# Swapping residues in an antibody Fv against a DUF1805 protein

The target is the DUF1805 domain-containing protein from a Candidatus Bathyarchaeota archaeon.

Target sequence (residues written without a prefix): MFEIDKFHIKGKSFQGVKVTLPDLPPLILIKGDRGFVMCGYLNLEVAEKLEATAAIVSGVNNFDDVLNAKIKSATTKANELGLEPGKVVKEVIENLNY

Starting Fv (heavy chain H: and light chain L:, each numbered sequentially): VH: EVQLVQSGAEVKKPGASVKVSCKASGYTFLGYDMYWVRQAPGQGLEWIGEIGPFPLFTNFNEKFKSRATLTVDTSTSTAYLELSSLRSEDTAVYYCARGNTLDYWGQGTLVTVSS VL: DIQMTQSPSSLSASVGDRVTITCKASQNIYSYLAWFQQKPGKAPKGLIYSADKLESGVPSRFSGSGSGTDFTLTISSLQPEDFATYYCQQYYTWTDTFGQGTKVEIK

The two are predicted to dock like this:
Amino acid sequence: MFEIDKFHIKGKSFQGVKVTLPDLPPLILIKGDRGFVMCGYLNLEVAEKLEATAAIVSGVNNFDDVLNAKIKSATTKANELGLEPGKVVKEVIENLNY
Amino acid sequence: EVQLVQSGAEVKKPGASVKVSCKASGYTFLGYDMYWVRQAPGQGLEWIGEIGPFPLFTNFNEKFKSRATLTVDTSTSTAYLELSSLRSEDTAVYYCARGNTLDYWGQGTLVTVSS
Amino acid sequence: DIQMTQSPSSLSASVGDRVTITCKASQNIYSYLAWFQQKPGKAPKGLIYSADKLESGVPSRFSGSGSGTDFTLTISSLQPEDFATYYCQQYYTWTDTFGQGTKVEIK
């Protein structure tokens, strides 16, 4: 199952993508204009080498889970935008849009 | 149905270590973080830390960081708390709870530390 | 660390009374607050999350309110099974913290 949805947070638009996987946690992310927040399938080492603005969250099964999760780790560029470990995604995700 | 079943009560001497297990069933283990919380007799709840099984992350209350180890075994859907250098004030009931909202809790494991 | 201070530490009330318990955070936690009920010898049970949202299966006589630093749990009509200790918990920061608890005794 594929789910695509849009969210408005503090007047800015974001897109979510969720892919249900057999007997596994879903692949799930929420993206803005400048970067994204993703579940545990994200390889942060690769994302860092690509100079991505990316943050990883854990224990998420739907878009609301992602928004309410605390960031576990993030690339250098994501940290520079305030997407830092320990921050709640919903409170900082606006920084992924211009 | 979601269940968290913890290992049995332990009696330890000061300076020893204890390892408490928490076996999860009824949900996708990798999809949820696990919290560890303790409660000393007649006292309130104290957060020890959390572990995310996917990706693997740990986060600790600073009070316990030097003595606590959190691990998971995804093949058995089991989380573990190990607490070392035990003192009498570590006597408590130790709980695991399924993360984010702490919606499901284990039955608790009494650890008694006495000479 | 964020300190959570509950008031009162204990209270006695009669069946049918309206009971109010407060929880104060030492700094802004927005609405990242939960309430738990614990009966003697049992594990805690979640009641409220996100300050005002009921957990599944929780009776509607329980409600939560507040944001920022000041939060309230209300039991609109106390029942005999509501004898318990109630804890608030903030989950906004890395270090989650619990309030010290409020014991509700039935007269």

All structures and binding outcomes described here are computed predictions, not measurements.

## Design 1: L:Y30R, L:Y91A and L:D96K

Together, L:Y30R, L:Y91A and L:D96K are predicted to impair binding severely compared with the starting Fv, which remains the baseline. Originally, L:Y30 rests against E91, the L:Y91 backbone hydrogen-bonds to K70, and L:D96 forms a salt bridge with K70. The variant cannot be placed reliably on the target, so its contacts are unknown. Putting a positive charge beside K70 is a plausible cause, but the effects of the three swaps cannot be separated.

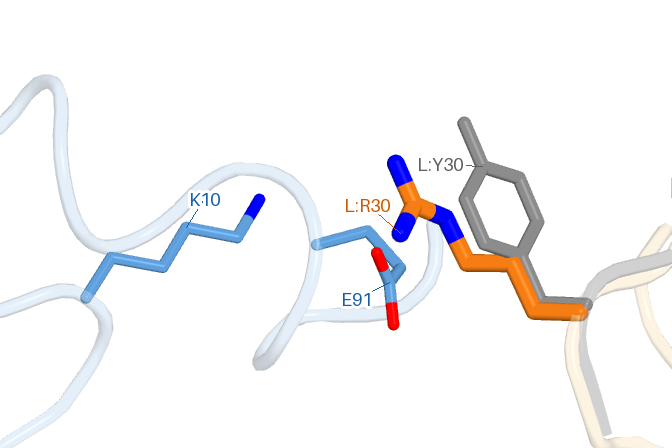
L:Y30R near K10 and E91, overlaid on the baseline pose, with the old side chain gray, the new one orange and target residues blue. The close-ups each come from a single predicted structure, whose polar contacts are dashed; a bond that most other predictions lack is treated as absent in the text.

## Design 2: H:D33Y, H:P55G and H:F57R

With H:D33Y, H:P55G and H:F57R, predicted affinity falls steeply, and the baseline stands. In the baseline, H:D33 hydrogen-bonds to S58 and pairs with the charge of K72, H:P55 fits against G40, I56 and S58, and H:F57 lies against K72. No dependable binding mode emerges for the variant. Removing an acid and adding an arginine near the strand residue K72 may be electrostatically costly, and glycine may loosen a loop that proline restrains.

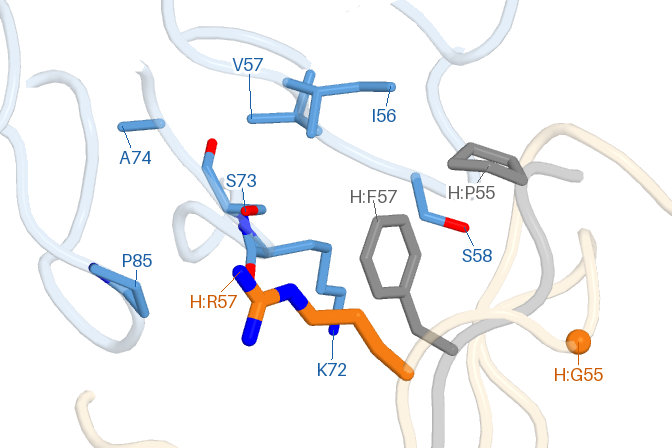
H:F57R and H:P55G overlaid on the baseline pose, with target residues including I56, S58 and K72.

## Design 3: H:L30I, H:F54R and H:F57R

The combination of H:L30I, H:F54R and H:F57R is strongly disfavored by the calculation and is dropped. Before the swaps, H:L30 touches P25, H:F54 covers the loop residues P25, G40 and Y41, and H:F57 meets K72. The new arrangement is too uncertain to interpret. Arginine is flexible and costly to remove from water, so it probably substitutes poorly for these CDR-H2 rings.

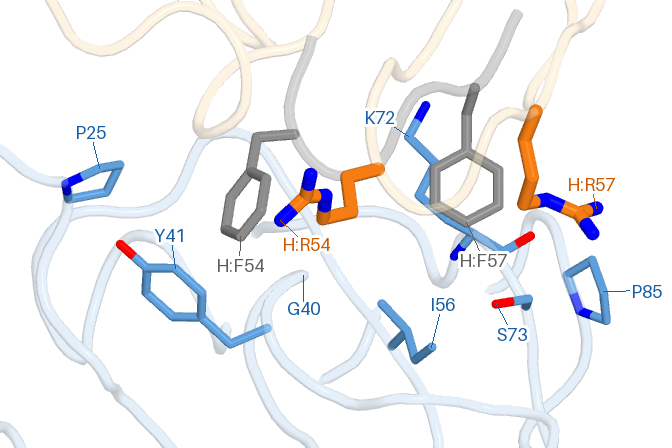
H:F54R and H:F57R with surrounding target residues, including P25, G40, Y41 and K72.

## Design 4: H:G52A

The single swap H:G52A is predicted to improve binding and joins the baseline. Glycine and alanine alike only graze S58 from this CDR-H2 position, so the contacts do not explain the gain. Alanine permits fewer backbone conformations than glycine and may help hold the loop in a useful shape.

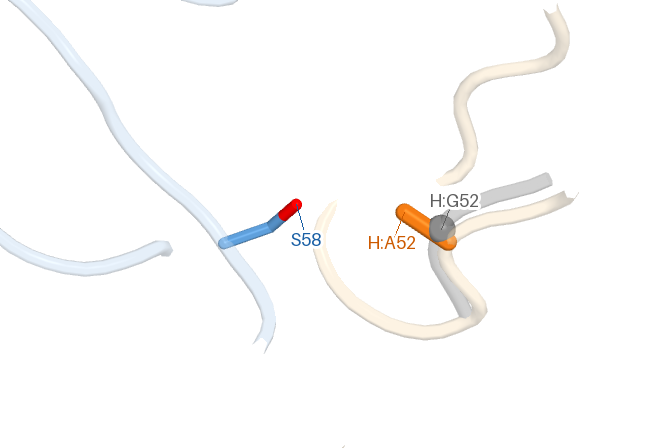
H:G52A beside target residue S58.

## Design 5: H:F54Y

Computed binding goes down with H:F54Y, so the baseline keeps its phenylalanine. That ring sits against G40 and Y41, whereas tyrosine only brushes G40. Elsewhere, H:L30 loses P25 and H:D33 loses a hydrogen bond to the G59 backbone, although L:W94 gains one to the P85 backbone. The only chemical difference is a hydroxyl, which suggests that this patch accommodates extra length or polarity poorly.

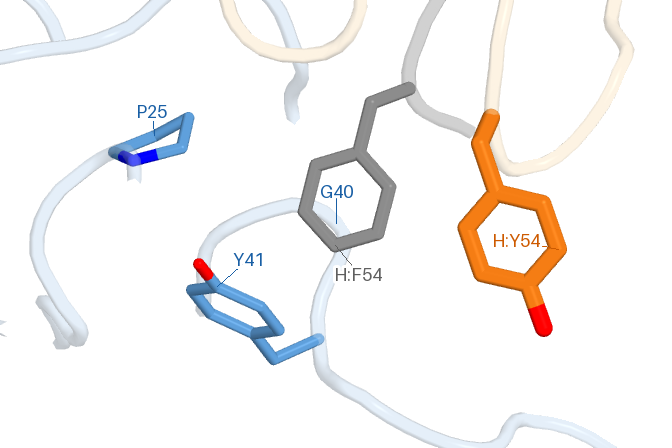
H:F54Y with P25, G40 and Y41.

## Design 6: H:T28G, H:F54M and L:Y30F

Combining H:T28G, H:F54M and L:Y30F is expected to reduce affinity, and none is kept. Glycine gives up the contact of H:T28 with P25. Methionine reaches P25 as well as G40 and Y41, and L:F30 leans on E91 as the tyrosine does. The cost could lie in the lost threonine contact or in trading a rigid ring for a flexible chain, but no swap is isolated.

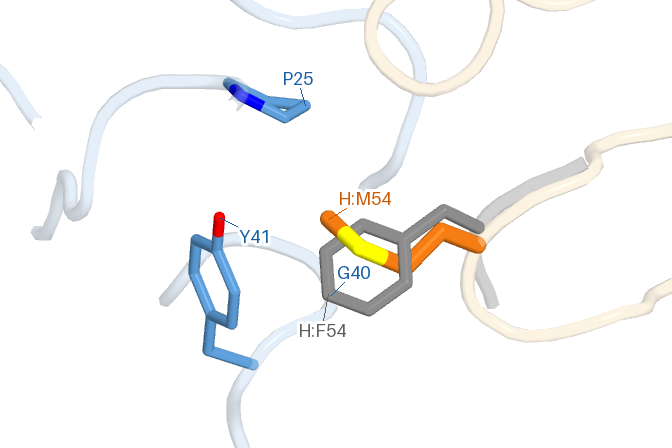
H:F54M beside P25, G40 and Y41.

## Design 7: H:D33Y, L:Y30H and L:Y32N

Predicted affinity falls sharply with H:D33Y, L:Y30H and L:Y32N, leaving the baseline unchanged. There, H:D33 links S58, the G59 backbone and K72. Both CDR-L1 tyrosines touch the helix residue E91, and L:Y32 also hydrogen-bonds to it and lies against V88. The variant finds no convincing fit, perhaps because it disturbs polar anchors on both chains at once.

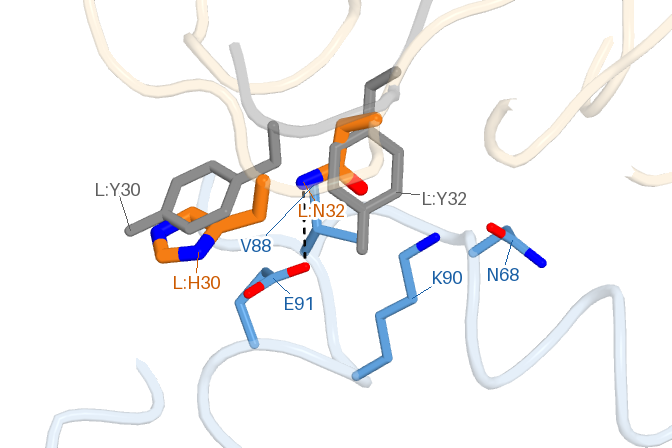
L:Y32N and L:Y30H with N68, V88, K90 and E91.

## Design 8: H:G31S

On its own, H:G31S leaves computed binding about the same and is not adopted. The backbone of this CDR-H1 residue already hydrogen-bonds to N61, and serine adds a bond from its side chain. Meanwhile, H:F54 gains contact with P25 and H:T28 loses it. A new hydrogen bond need not bring a net gain, since its partners must give up bonds to water.

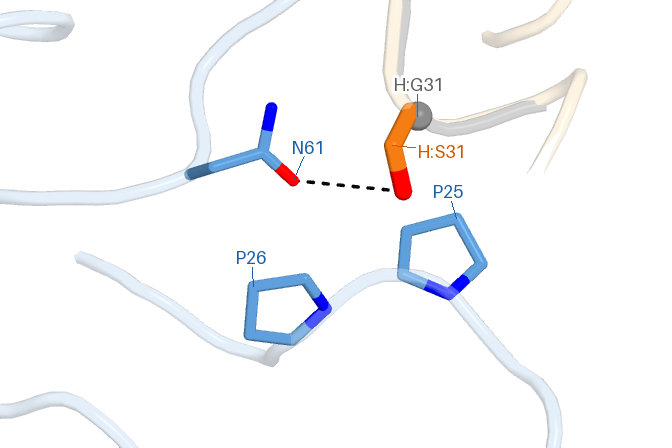
H:G31S near P25, P26 and N61.

## Design 9: L:Y32P

The swap L:Y32P is predicted to impair binding greatly, so tyrosine stays. Proline still touches V88 and E91, but the hydrogen bond to E91 disappears, as does the contact between L:Y92 and V88. New hydrogen bonds from L:Y49 to D64 and from L:S50 to K90 do not compensate. The missing hydroxyl may matter, and proline's constrained backbone may also shift how the light chain sits.

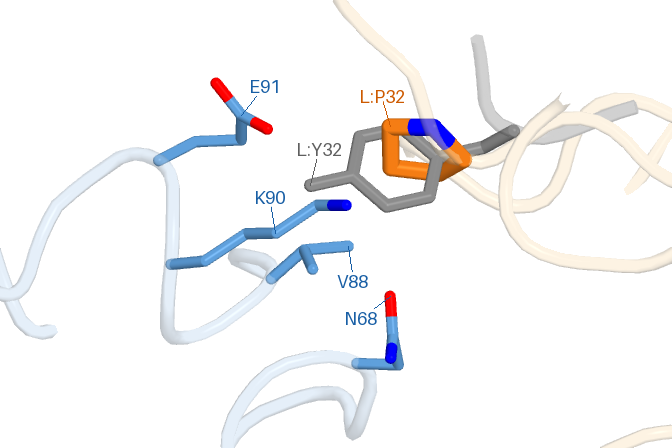
L:Y32P with N68, V88, K90 and E91.

## Design 10: H:L30Y, H:G31Q and H:E50Q

The calculation heavily disfavors H:L30Y, H:G31Q and H:E50Q together, and the baseline holds. Beforehand, H:L30 meets P25, the H:G31 backbone bonds to N61, and H:E50 forms a salt bridge with K72. The variant's placement is unresolved. Neutral glutamine cannot preserve that salt bridge, and the larger CDR-H1 side chains might crowd the target's loops.

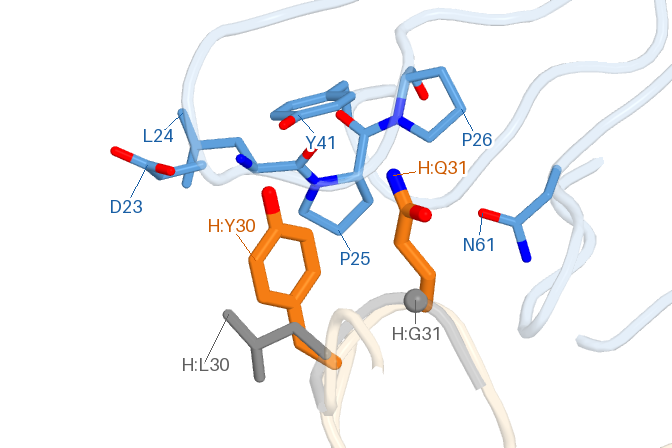
H:G31Q and H:L30Y overlaid on the baseline pose, with target residues including L24, P25, Y41 and N61.

## Design 11: H:N100Q, L:Y30K and L:E55Q

With H:N100Q, L:Y30K and L:E55Q, predicted affinity rises, and all three enter the baseline alongside H:G52A. In CDR-H3, asparagine hydrogen-bonds to the S58 backbone, while the longer glutamine reaches the N68 backbone and K70 instead. L:K30 preserves the packing against E91 and adds a salt bridge, as suits a side chain with a hydrocarbon stem and a positive tip. L:W94 also gains contact with K70.

Neither L:E55 nor L:Q55 touches the target consistently. The new polar contacts offer a reasonable explanation, but the credit belongs to the set.

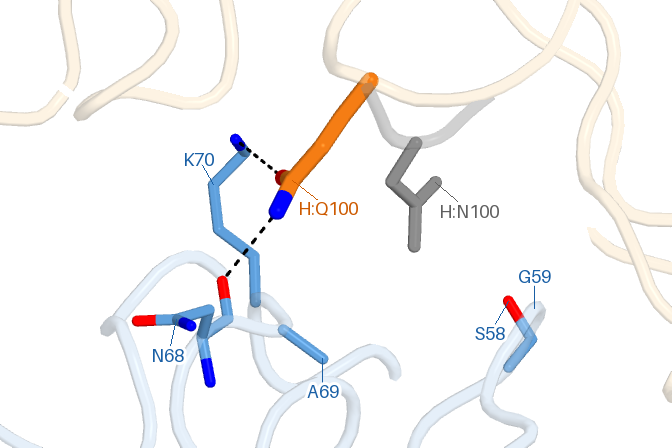
H:N100Q with S58, G59, N68, A69 and K70.

## Design 12: H:G31S, H:L102K and L:T95L

Adding H:G31S, H:L102K and L:T95L is expected to enhance affinity, making this design the baseline. H:S31 retains glycine's backbone bond to N61, adds a side-chain bond to it, and forms a backbone-to-backbone hydrogen bond with V60. H:F54 also picks up P25.

The other two positions, in CDR-H3 and CDR-L3, have no lasting target contact before or after. Because H:G31S alone makes little difference in design 8, the gain may reflect indirect effects of these swaps, or a serine that helps only in its new context.

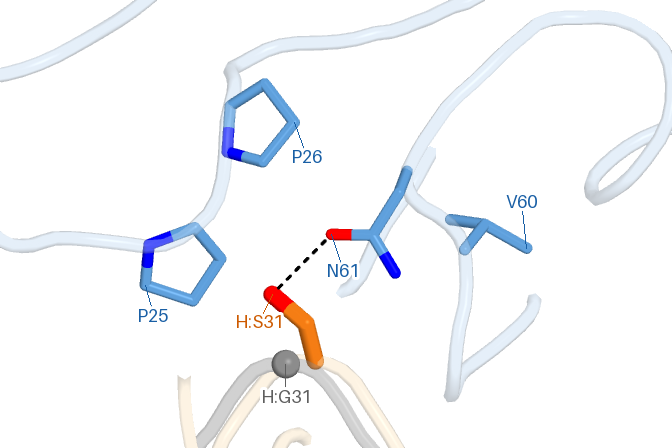
H:G31S near P25, P26, V60 and N61.

## Design 13: H:S31F, H:F57I and L:Y32F

Computed binding goes down steeply with H:S31F, H:F57I and L:Y32F, which are discarded. H:F31 rests on L24, P25 and N61 but forfeits serine's hydrogen bonds to V60 and N61. L:F32 keeps N68 and V88 and meets K90, yet loses E91 along with its hydrogen bond. H:I57 retains K72 and adds I56, while H:P55 loses S58 and L:W94 loses K70. The new packing appears to be a poor exchange for the lost polar bonds, though no single swap can be blamed.

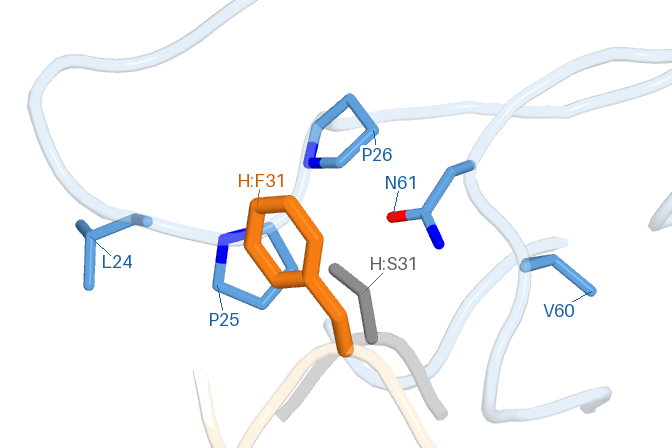
H:S31F with L24, P25, P26, V60 and N61.

## Design 14: H:D33Q, H:F57I and L:Y92I

The set H:D33Q, H:F57I and L:Y92I is expected to reduce affinity substantially and is not carried forward. In the baseline, H:D33 engages S58, G59 and K72, while the rings of H:F57 and L:Y92 cover K72 and V88, respectively. The variant yields no trustworthy complex. Glutamine can hydrogen-bond but lacks aspartate's charge and short reach, and branched isoleucines may fit poorly in place of flat rings.

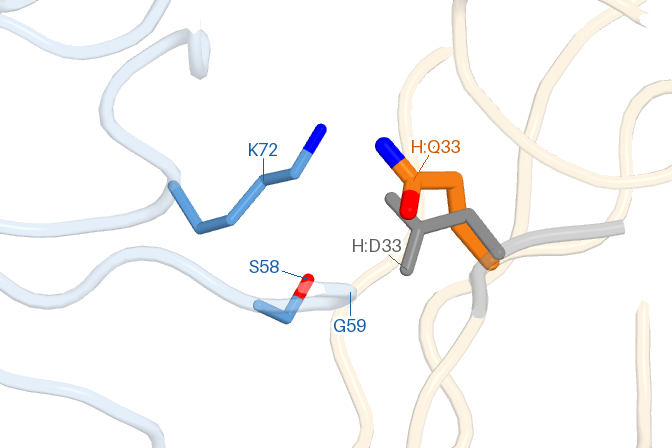
H:D33Q beside S58, G59 and K72.

## Design 15: L:D96E

Predicted affinity is essentially unchanged by L:D96E, so the aspartate stays. Although L:D96 pairs with K70 in the starting Fv, it has no persistent target contact in the current baseline. The longer glutamate restores that salt bridge, while L:Y32 loses contact with N68. These changes may offset each other, or the bridge may be worth little with K70 already engaged.

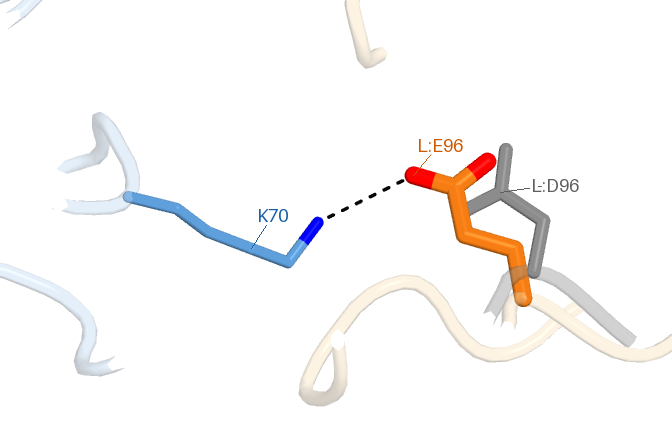
L:D96E beside target residue K70.

## Design 16: H:D33L, H:F57L and L:Y32Q

Together, H:D33L, H:F57L and L:Y32Q are strongly disfavored by the calculation, and the baseline is retained. The modelled complex is too uncertain to assign contacts. Leucine's side chain cannot reproduce the polar bonds of H:D33 to S58, G59 and K72. The other swaps remove the rings that lie against K72 and against N68, V88 and E91, so several losses may contribute.

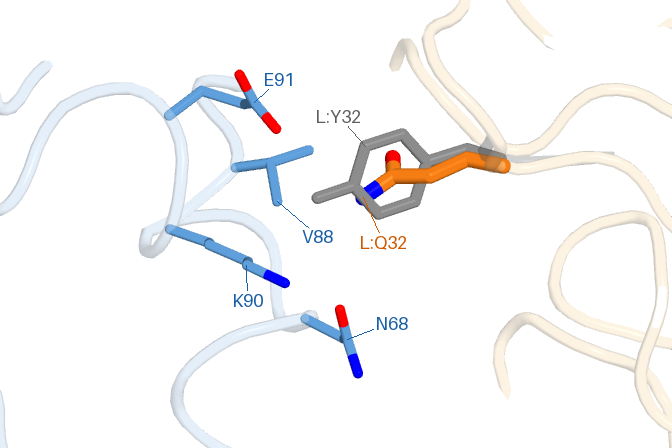
L:Y32Q overlaid on the baseline pose, with N68, V88, K90 and E91.

## The resulting Fv

Design 12 is the best overall, with a confidently modelled interface and much better predicted binding than the starting Fv. It carries H:G31S, H:G52A, H:N100Q, H:L102K, L:Y30K, L:E55Q and L:T95L.

Final sequence: VH: EVQLVQSGAEVKKPGASVKVSCKASGYTFLSYDMYWVRQAPGQGLEWIGEIAPFPLFTNFNEKFKSRATLTVDTSTSTAYLELSSLRSEDTAVYYCARGQTKDYWGQGTLVTVSS VL: DIQMTQSPSSLSASVGDRVTITCKASQNIKSYLAWFQQKPGKAPKGLIYSADKLQSGVPSRFSGSGSGTDFTLTISSLQPEDFATYYCQQYYTWLDTFGQGTKVEIK

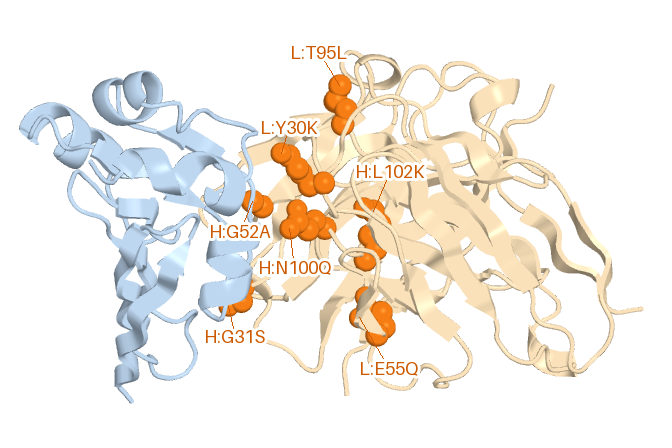
The whole final complex, with the target pale blue, the binder pale orange and side chains that differ from the start as orange spheres.

## What this target wants from a binder

The predictions favor acids at H:D33 and H:E50 facing K72, with the aspartate also bonding to S58 and G59. Around E91, they favor a hydrogen-bonding aromatic at L:Y32 and, as part of a set of swaps, a positive L:K30. The best design also places small, polar H:S31 against V60 and N61, and the longer amide of H:Q100 against N68 and K70. Both are likewise favored only in combination with other swaps.

Nonpolar and aromatic side chains complete the modelled interface: H:L30 and H:F54 at the patch around P25, H:P55 against I56, H:F57 against K72, L:Y92 against V88, and L:W94 against K70, P85 and G86. H:G52A is the only swap favored on its own, possibly because it steadies CDR-H2.

The predictions argue directly against H:F54Y and L:Y32P. Evidence from combined swaps also discourages replacing H:D33, neutralizing H:E50, putting bulky residues in place of H:S31, or bringing positive charges near K70 and K72. Across these designs, computed binding is best when the charge pairs at K72 and the hydrogen bond to E91 are preserved and new contacts are added around them.